Client: The target is cytidine deaminase from Natronolimnobius: MARSDADLIEAARDIQTQAHVPYSEYRVGAALETADGEVFVGCNLENANYSNSLHAEEVAIAEAVKTGHRDFARLAVSSGRRDGVTPCGMCRQTLAEFCDDNLRVLCDEGEDAEPTEYTLSELLPNTISQETLE

The starting minibinder is: GLFEEARDEAEEYLDDLSYDTAFELLLAADDALYNGDYELFRERSEDILEDVAEDLRDILLDVIDEEPYDGVRLAMFIYMYVSYR

Predicted complex (target, then binder):
Amino acid sequence: MARSDADLIEAARDIQTQAHVPYSEYRVGAALETADGEVFVGCNLENANYSNSLHAEEVAIAEAVKTGHRDFARLAVSSGRRDGVTPCGMCRQTLAEFCDDNLRVLCDEGEDAEPTEYTLSELLPNTISQETLE
Amino acid sequence: GLFEEARDEAEEYLDDLSYDTAFELLLAADDALYNGDYELFRERSEDILEDVAEDLRDILLDVIDEEPYDGVRLAMFIYMYVSYR
């Protein structure tokens, strides 16, 4: 049975309660859906070497990939700390390594709002290249 | 507590903060947590924020002066806020 966009957002909301965030207290949850409808969830896991902390999106994709999935359809991201979070820049690059440009990214806008949707390509636009810097 | 109050106060200054500035604060906080040198953390935080927002700098430095660990936590919150903005 296919999950609605709302169901995927709910999965991201639920998993963030398991986040380990003793430093920032900024909980993030992610739900990554494969092309055949399986969902893998992740939450952020901070540690004392903070730059090595694992982001929610990374946890979700690592589980999916290690179990043999390589085709993905949707990603939902949510934070109880703030509505309208989008995947962080580092996670966008990790997603781009494994996901197509047309991956649908659903950003939780809060309880009574529809999620904002992007494609992965919209979150990773063409390089701000030498022509832009000139 | 101190962290929560400072976090809420600082939040209004974060929408305009650049990612690069937030990342520099993260690195300063990361080093402080690892090596315990909170005087250096204060100095680096002041330098990093001197051209950004006087109010944010003052909030962070006041927290560091009262409880350095909460200053580290605030810098990490700032990084998370800006990264997921």
């Amino acid at each position: 049975m296919a999950r609605s966009d709302a169901d995927l957002i709910e999965a991201a909301r639920d998993i963030q309660t398991q986040a380990h965030v003793p430093y920032s207290e900024y909980r993030v949850g992610a739900a990554l859906e494969t092309a055949d409808g399986e969902v893998f969830v992740g939450c952020n896991l901070e540690n004392a070497n903070y730059s090595n902390s694992l982001h929610a999106e990374e946890v979700a994709i690592a589980e999916a990939v290690k179990t043999g999935h390589r085709d993905f359809a949707r990603l939902a991201v949510s934070s109880g700390r703030r509505d309208g979070v989008t995947p962080c820049g580092m996670c966008r690059q990790t997603l781009a390594e494994f996901c197509d440009d047309n991956l649908r990214v659903l950003c939780d806008e809060g309880e009574d709002a529809e999620p904002t949707e992007y494609t992965l390509s919209e979150l990773l636009p063409n390089t701000i290249s030498q022509e832009t810097l000139e | 507590g101190l962290f929560e109050e400072a976090r809420d106060e600082a939040e209004e200054y974060l929408d305009d903060l650049s990612y690069d500035t937030a990342f520099e604060l993260l690195l300063a906080a990361d080093d402080a947590l690892y090596n315990g040198d909170y005087e250096l953390f204060r100095e680096r935080s002041e330098d990093i924020l001197e051209d950004v927002a006087e109010d944010l700098r003052d909030i962070l430095l006041d927290v560091i002066d009262e409880e350095p660990y909460d200053g580290v936590r605030l810098a990490m919150f700032i990084y998370m806020y800006v990264s997921y903005r």

Consultant: All structures and binding effects here are model predictions, so experiments might show something different.

Client: Can you tell me how binding shifts, if at all, with D30S and Y84W?

Consultant: It isn't predicted to shift much, so the starting design remains the baseline. In helix 2, the smaller Ser30 stops resting against the target's Asn49 and Tyr50, but hydrogen-bonds to the backbone of Ala48 as well as Tyr50. In helix 5, Trp84 fills Tyr84's pocket around the target's Val28, Val85, Pro87 and Cys88, keeping the hydrogen bond to Glu57 and touching His55. Either large aromatic seems to fit.

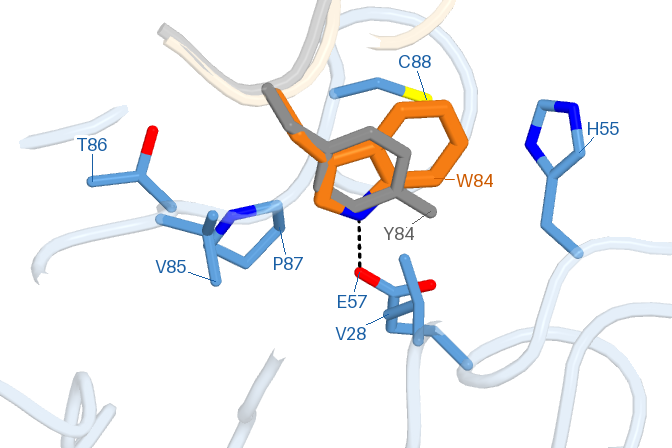
Y84W, with the old side chain gray, the new one orange, and target residues including Val28, Glu57 and Pro87 blue. Here and below, any dashes link polar atoms that lie close in one sampled model; only those that persist from model to model count as bonds in the text.

Client: Does the design with L33K and V72A bind more tightly than the baseline?

Consultant: Yes, it is predicted to, and it becomes the baseline. Leu33 in helix 2 lies against the target's Tyr23 and Ala48, whereas Lys33 lies against Tyr50. In helix 5, Val72 has no lasting contact, but Ala72 hydrogen-bonds to that tyrosine through its backbone. The binder's Ala29 meets it too, so a closer fit around Tyr50 may explain the gain.

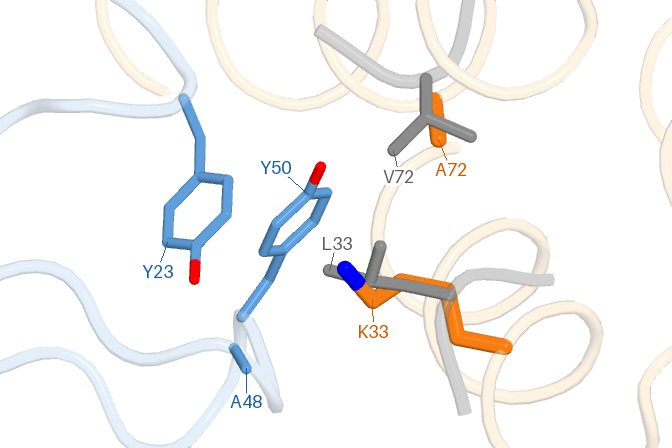
L33K and V72A with the target's Tyr23, Ala48 and Tyr50.

Client: Are D15N, Y84E and R85F together an upgrade?

Consultant: No, they are a predicted downgrade. Loop position 15 only grazes the target's Arg82 either way, and the terminal Phe85 trades a backbone hydrogen bond to Thr86 for contact with Arg82. The likeliest culprit is Glu84, which fills less of the pocket and puts a negative charge beside the target's Glu57.

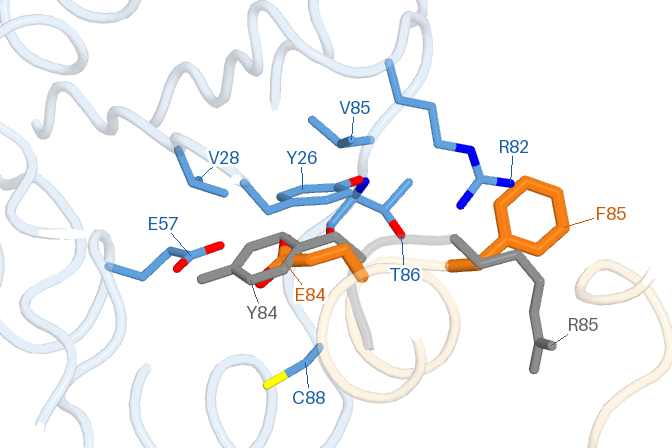
Y84E and R85F near the target's Val28, Glu57, Arg82 and Thr86.

Client: What happens to binding with M80K and Y81W?

Consultant: It likely falls sharply, and no reliable bound arrangement emerges. In the baseline, both helix 5 residues lean on the target's Tyr26, and Tyr81 also meets Arg82. Burying a charge or crowding in a larger ring could each be responsible.

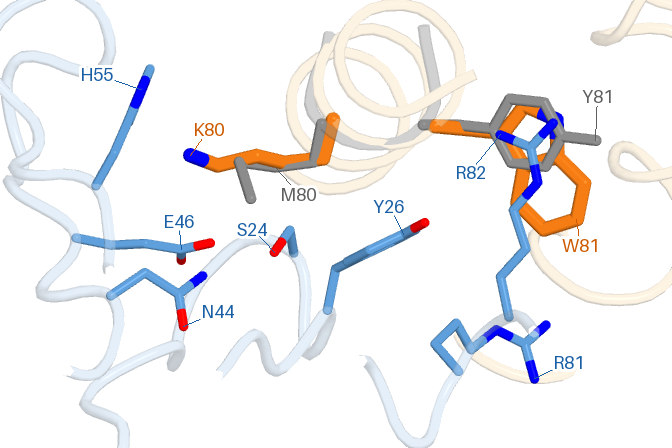
M80K and Y81W around the target's Tyr26 and Arg82.

Client: How does binding shift, if at all, with Y81F alone?

Consultant: Predicted binding holds about level, and the baseline stays. Phe81 loses the hydrogen bond to the target's Arg82 but still sits against it and Tyr26, suggesting the hydroxyl is dispensable.

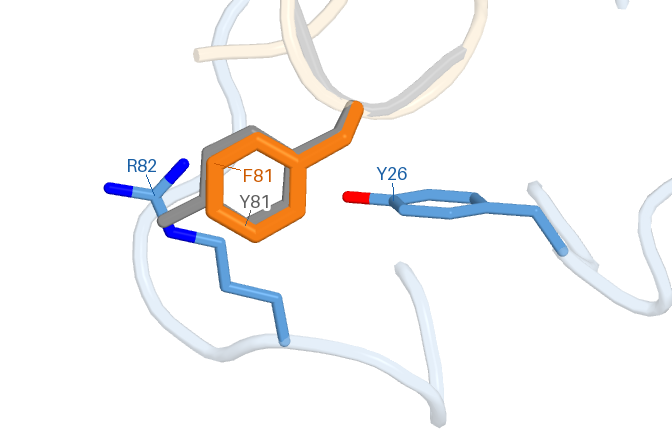
Y81F beside the target's Tyr26 and Arg82.

Client: Does combining E11L with Y81F give tighter binding than the baseline?

Consultant: No, predicted binding is weaker. Glu11 in helix 1 forms a salt bridge with the target's Arg81, which leucine cannot do, and the binder's Asp8 loses its bridge to that arginine too. Since Y81F alone is neutral, E11L is the probable cause.

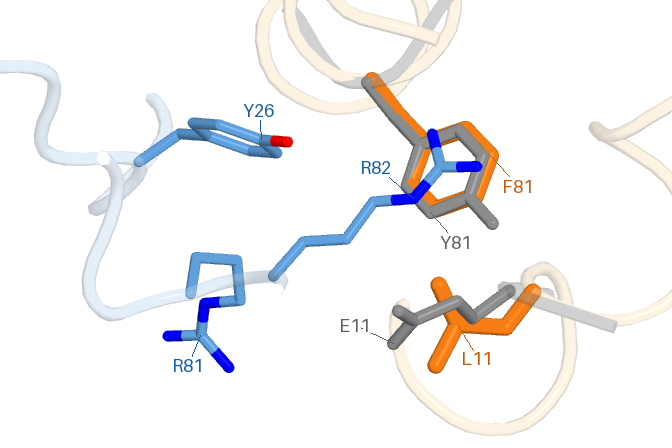
Y81F and E11L with the target's Tyr26, Arg81 and Arg82.

Client: Is the design with L26A, R73A and Y81L an upgrade?

Consultant: No, it is a large predicted downgrade, with no dependable placement on the target. In the baseline, Leu26 in helix 2 covers the target's Tyr50 and Ser51, while Arg73 in helix 5 holds Tyr23 and pairs with Glu25. Shrinking both while removing the ring at 81 plausibly weakens several anchors at once.

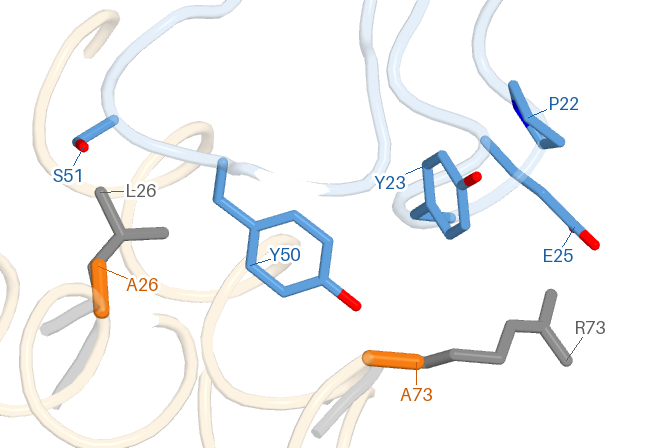
R73A and L26A near the target's Tyr23, Glu25, Tyr50 and Ser51.

Client: What happens with D15Q and D30N?

Consultant: Binding likely goes down. Gln15 loses a faint touch on the target's Arg82. Asn30 gains a hydrogen bond to Asn49 but gives up Asp30's bonds to Ser51, which the binder's Leu26 also leaves. That loosened hold on the target loop may be the cost.

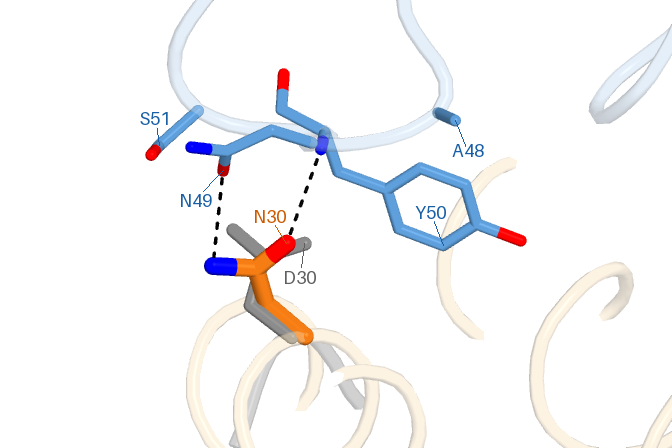
D30N beside the target's Asn49, Tyr50 and Ser51.

Client: Can you tell me how binding shifts with E11Y, A72K and Y81H?

Consultant: It shifts downward in the predictions. Tyr11 hydrogen-bonds to the backbone of the target's Arg81, but the salt bridges from binder positions 8 and 11 vanish, echoing E11L. Lys72 rests on the target's Tyr50 without Ala72's hydrogen bond, and His81 keeps its neighbors but loses the hydrogen bond to Arg82. Any of these could contribute.

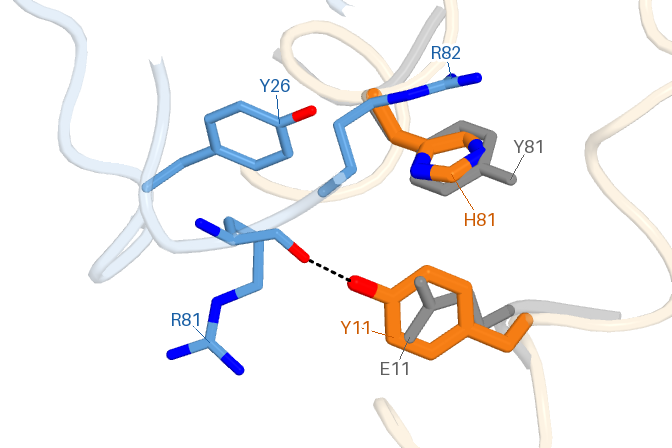
Y81H and E11Y with the target's Tyr26, Arg81 and Arg82.

Client: Does the design with D30E and Y34I bind more tightly than the baseline?

Consultant: Yes, it is expected to, and both helix 2 substitutions carry forward. Glu30 keeps contact with the target's Asn49 and the hydrogen bonds to Ser51, though it leaves Tyr50. Ile34 brushes Asn49, where Tyr34 has no stable contact, and the binder's Lys33 now reaches Ala48. These small changes don't clearly explain the gain.

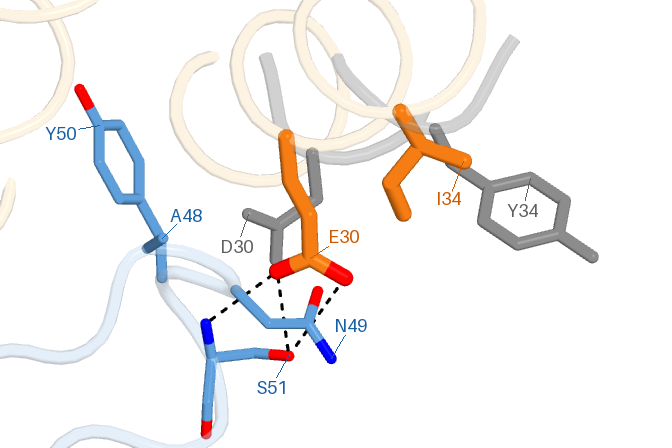
D30E and Y34I along the target's loop from Ala48 to Ser51.

Client: Are R7S and Y81P an upgrade?

Consultant: No, they are a severe predicted downgrade, leaving the binding position uncertain. Serine cannot replace the salt bridge from Arg7 in helix 1 to the target's Glu25. Proline removes the ring resting on the target's Tyr26 and Arg82, and may distort helix 5.

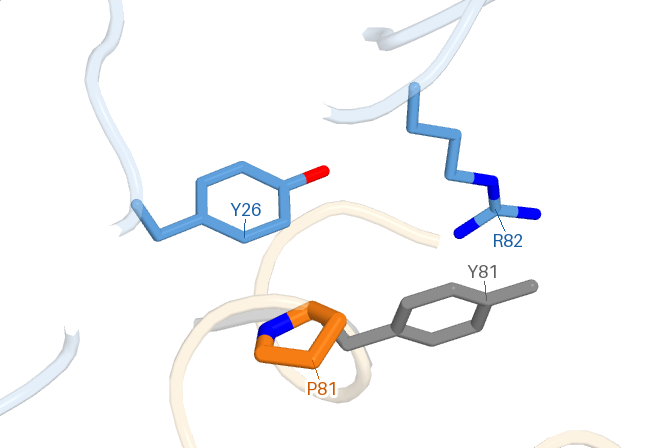
Y81P beside the target's Tyr26 and Arg82.

Client: What happens with E11Y, A72E and R85Q?

Consultant: Binding likely drops. Glu72 touches and hydrogen-bonds to the target's Tyr50, and Gln85 keeps the backbone bond to Thr86 while meeting Arg82. However, Tyr11 hardly reaches the target's Arg81, and the binder's Asp8 and Asp15 lose their salt bridges to Arg81 and Arg82. Lost charge pairing again seems a reasonable explanation.

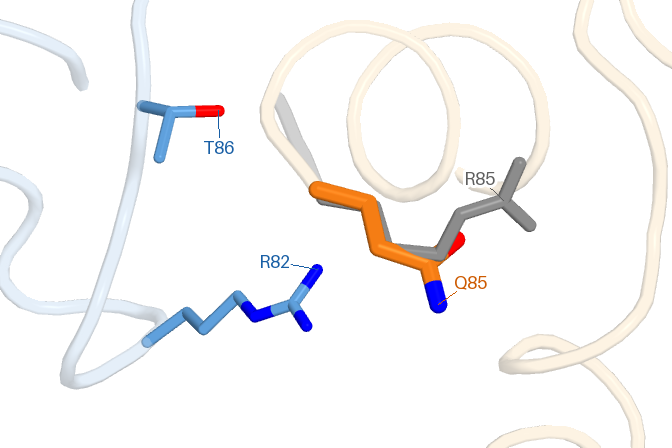
R85Q with the target's Arg82 and Thr86.

Client: How does binding shift, if at all, with E4H?

Consultant: It is predicted to shift upward, making this the new baseline. Glu4 in helix 1 sits near the target's Glu25, negative against negative. His4 instead rests against that glutamate and hydrogen-bonds to it, apparently turning repulsion into attraction.

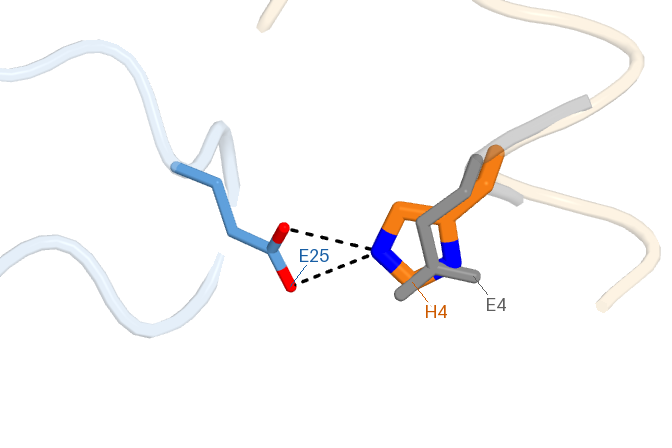
E4H beside the target's Glu25.

Client: Do L40D and E54D make it bind more tightly?

Consultant: No, predicted binding is essentially unchanged, so neither is kept. These positions, in helices 3 and 4, make no sustained contact with the target before or after.

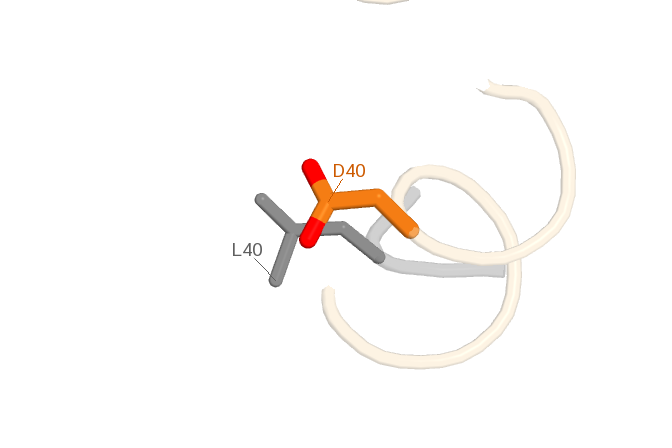
L40D, with no target residue near enough to be drawn.

Client: Is the design with L17M, L26M and I34Q an upgrade?

Consultant: Yes, it is a predicted upgrade and becomes the baseline. Loop position 17 stays off the interface. Flexible Met26 touches the target's Ser51 as well as Tyr50, Gln34's amide turns a glancing contact with Asn49 into a hydrogen bond, and the binder's Glu30 now bonds to the Tyr50 backbone. Together these probably secure that loop.

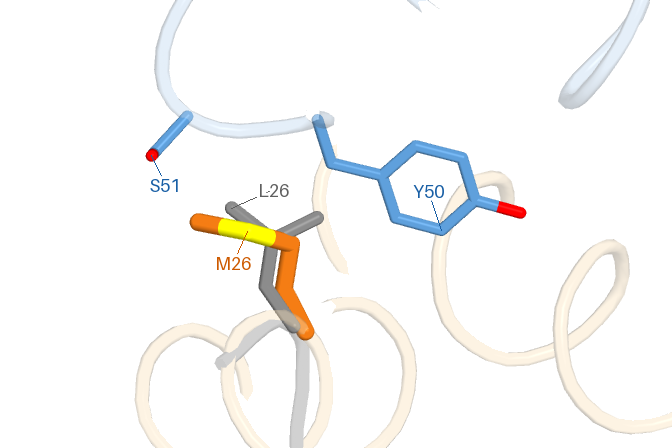
L26M against the target's Tyr50 and Ser51.

Client: What happens with Y79N, M80T and R85L?

Consultant: Binding likely goes down. In helix 5, Asn79 loses Tyr79's light contact with the target's His55 and Met90. Thr80 still meets Tyr26, and Leu85 keeps the backbone bond to Thr86. The contacts explain little, though asparagine and threonine both tend to destabilize helices.

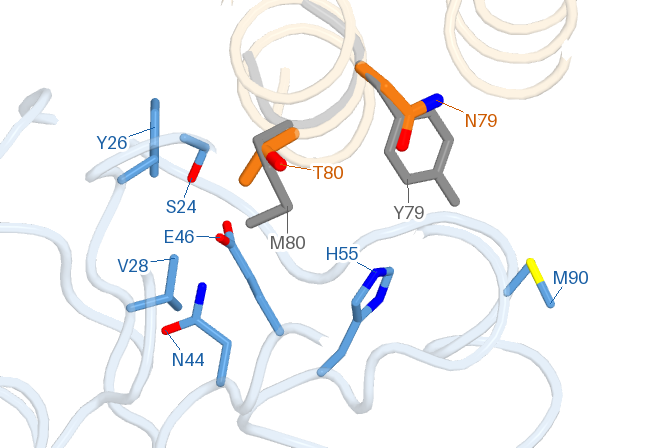
M80T and Y79N near the target's Tyr26, His55 and Met90.

Client: Can you tell me how binding shifts with Q34E and R73L?

Consultant: The predicted shift is downward. Glu34 loses the hydrogen bond to the target's Asn49. Leu73 still touches Tyr23, but cannot reproduce arginine's salt bridge with Glu25 or its hydrogen bonds to the backbone of Pro22 and Tyr23. Both polar losses may matter.

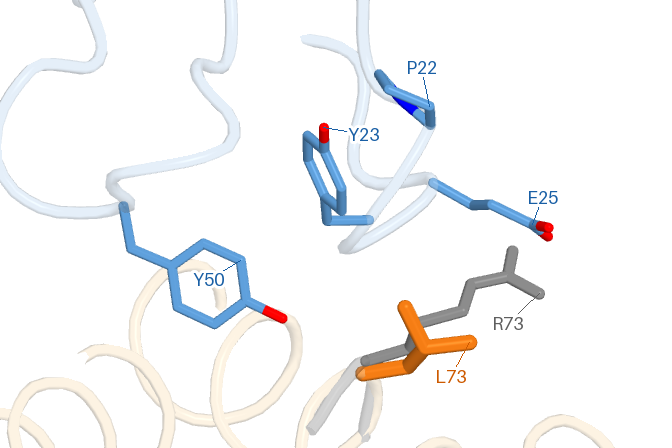
R73L with the target's Pro22, Tyr23, Glu25 and Tyr50.

Client: Does the design with L27I, R73L and F77V bind more tightly than the baseline?

Consultant: No, predicted binding is far weaker, with no trustworthy docked position. In the baseline, Leu27 in helix 2 only skims the target's Ser51, but Phe77 in helix 5 nestles among Ser24, Tyr26 and Arg81. Losing that ring along with Arg73's polar bonds probably undermines the center of the interface.

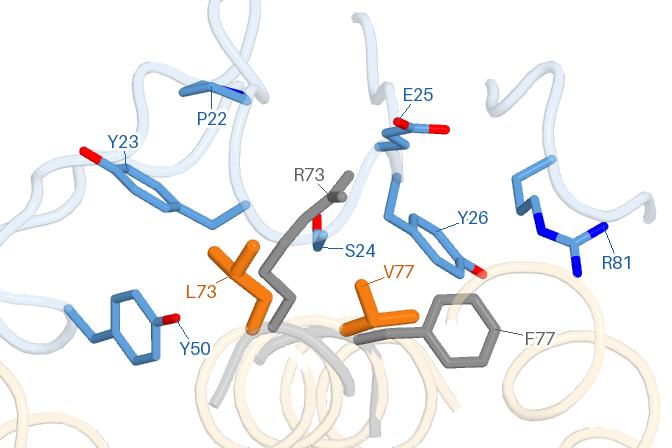
R73L and F77V, overlaid on the baseline's pose, near the target's Tyr23, Glu25, Tyr26 and Arg81.

Client: Which design is best overall?

Consultant: The one carrying E4H, L17M, L26M, D30E, L33K, Y34Q and V72A relative to the start. It has a confidently modelled interface and far better predicted binding: GLFHEARDEAEEYLDDMSYDTAFELMLAAEDAKQNGDYELFRERSEDILEDVAEDLRDILLDVIDEEPYDGARLAMFIYMYVSYR

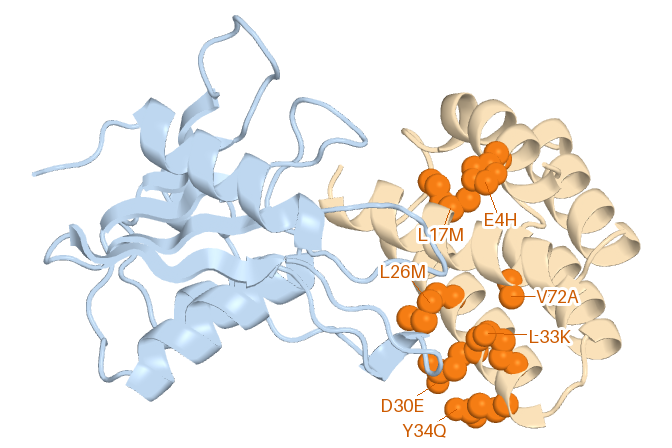
The final complex, with the target pale blue, the binder pale orange, and side chains that differ from the start as orange spheres.

Client: What does this target want from a binder?

Consultant: The predictions favor an aromatic and hydrophobic face on helix 5: Phe77, Met80 and tyrosine or phenylalanine at 81 around the target's Tyr26, and a large aromatic at 84 in the pocket by Glu57. They also favor matched polar partners, with the binder's His4, Arg7 and Arg73 facing the target's Glu25, and its Asp8 and Glu11 facing Arg81. The target's loop from Ala48 to Ser51 appears best held by the binder's Met26, Glu30, Lys33 and Gln34, with a small Ala72 alongside, though these mostly arrive in combinations.

The predictions argue against placing acids beside the target's Glu25 or Glu57, removing the charge at binder positions 11 or 73, and stripping rings from helix 5 or putting proline into it.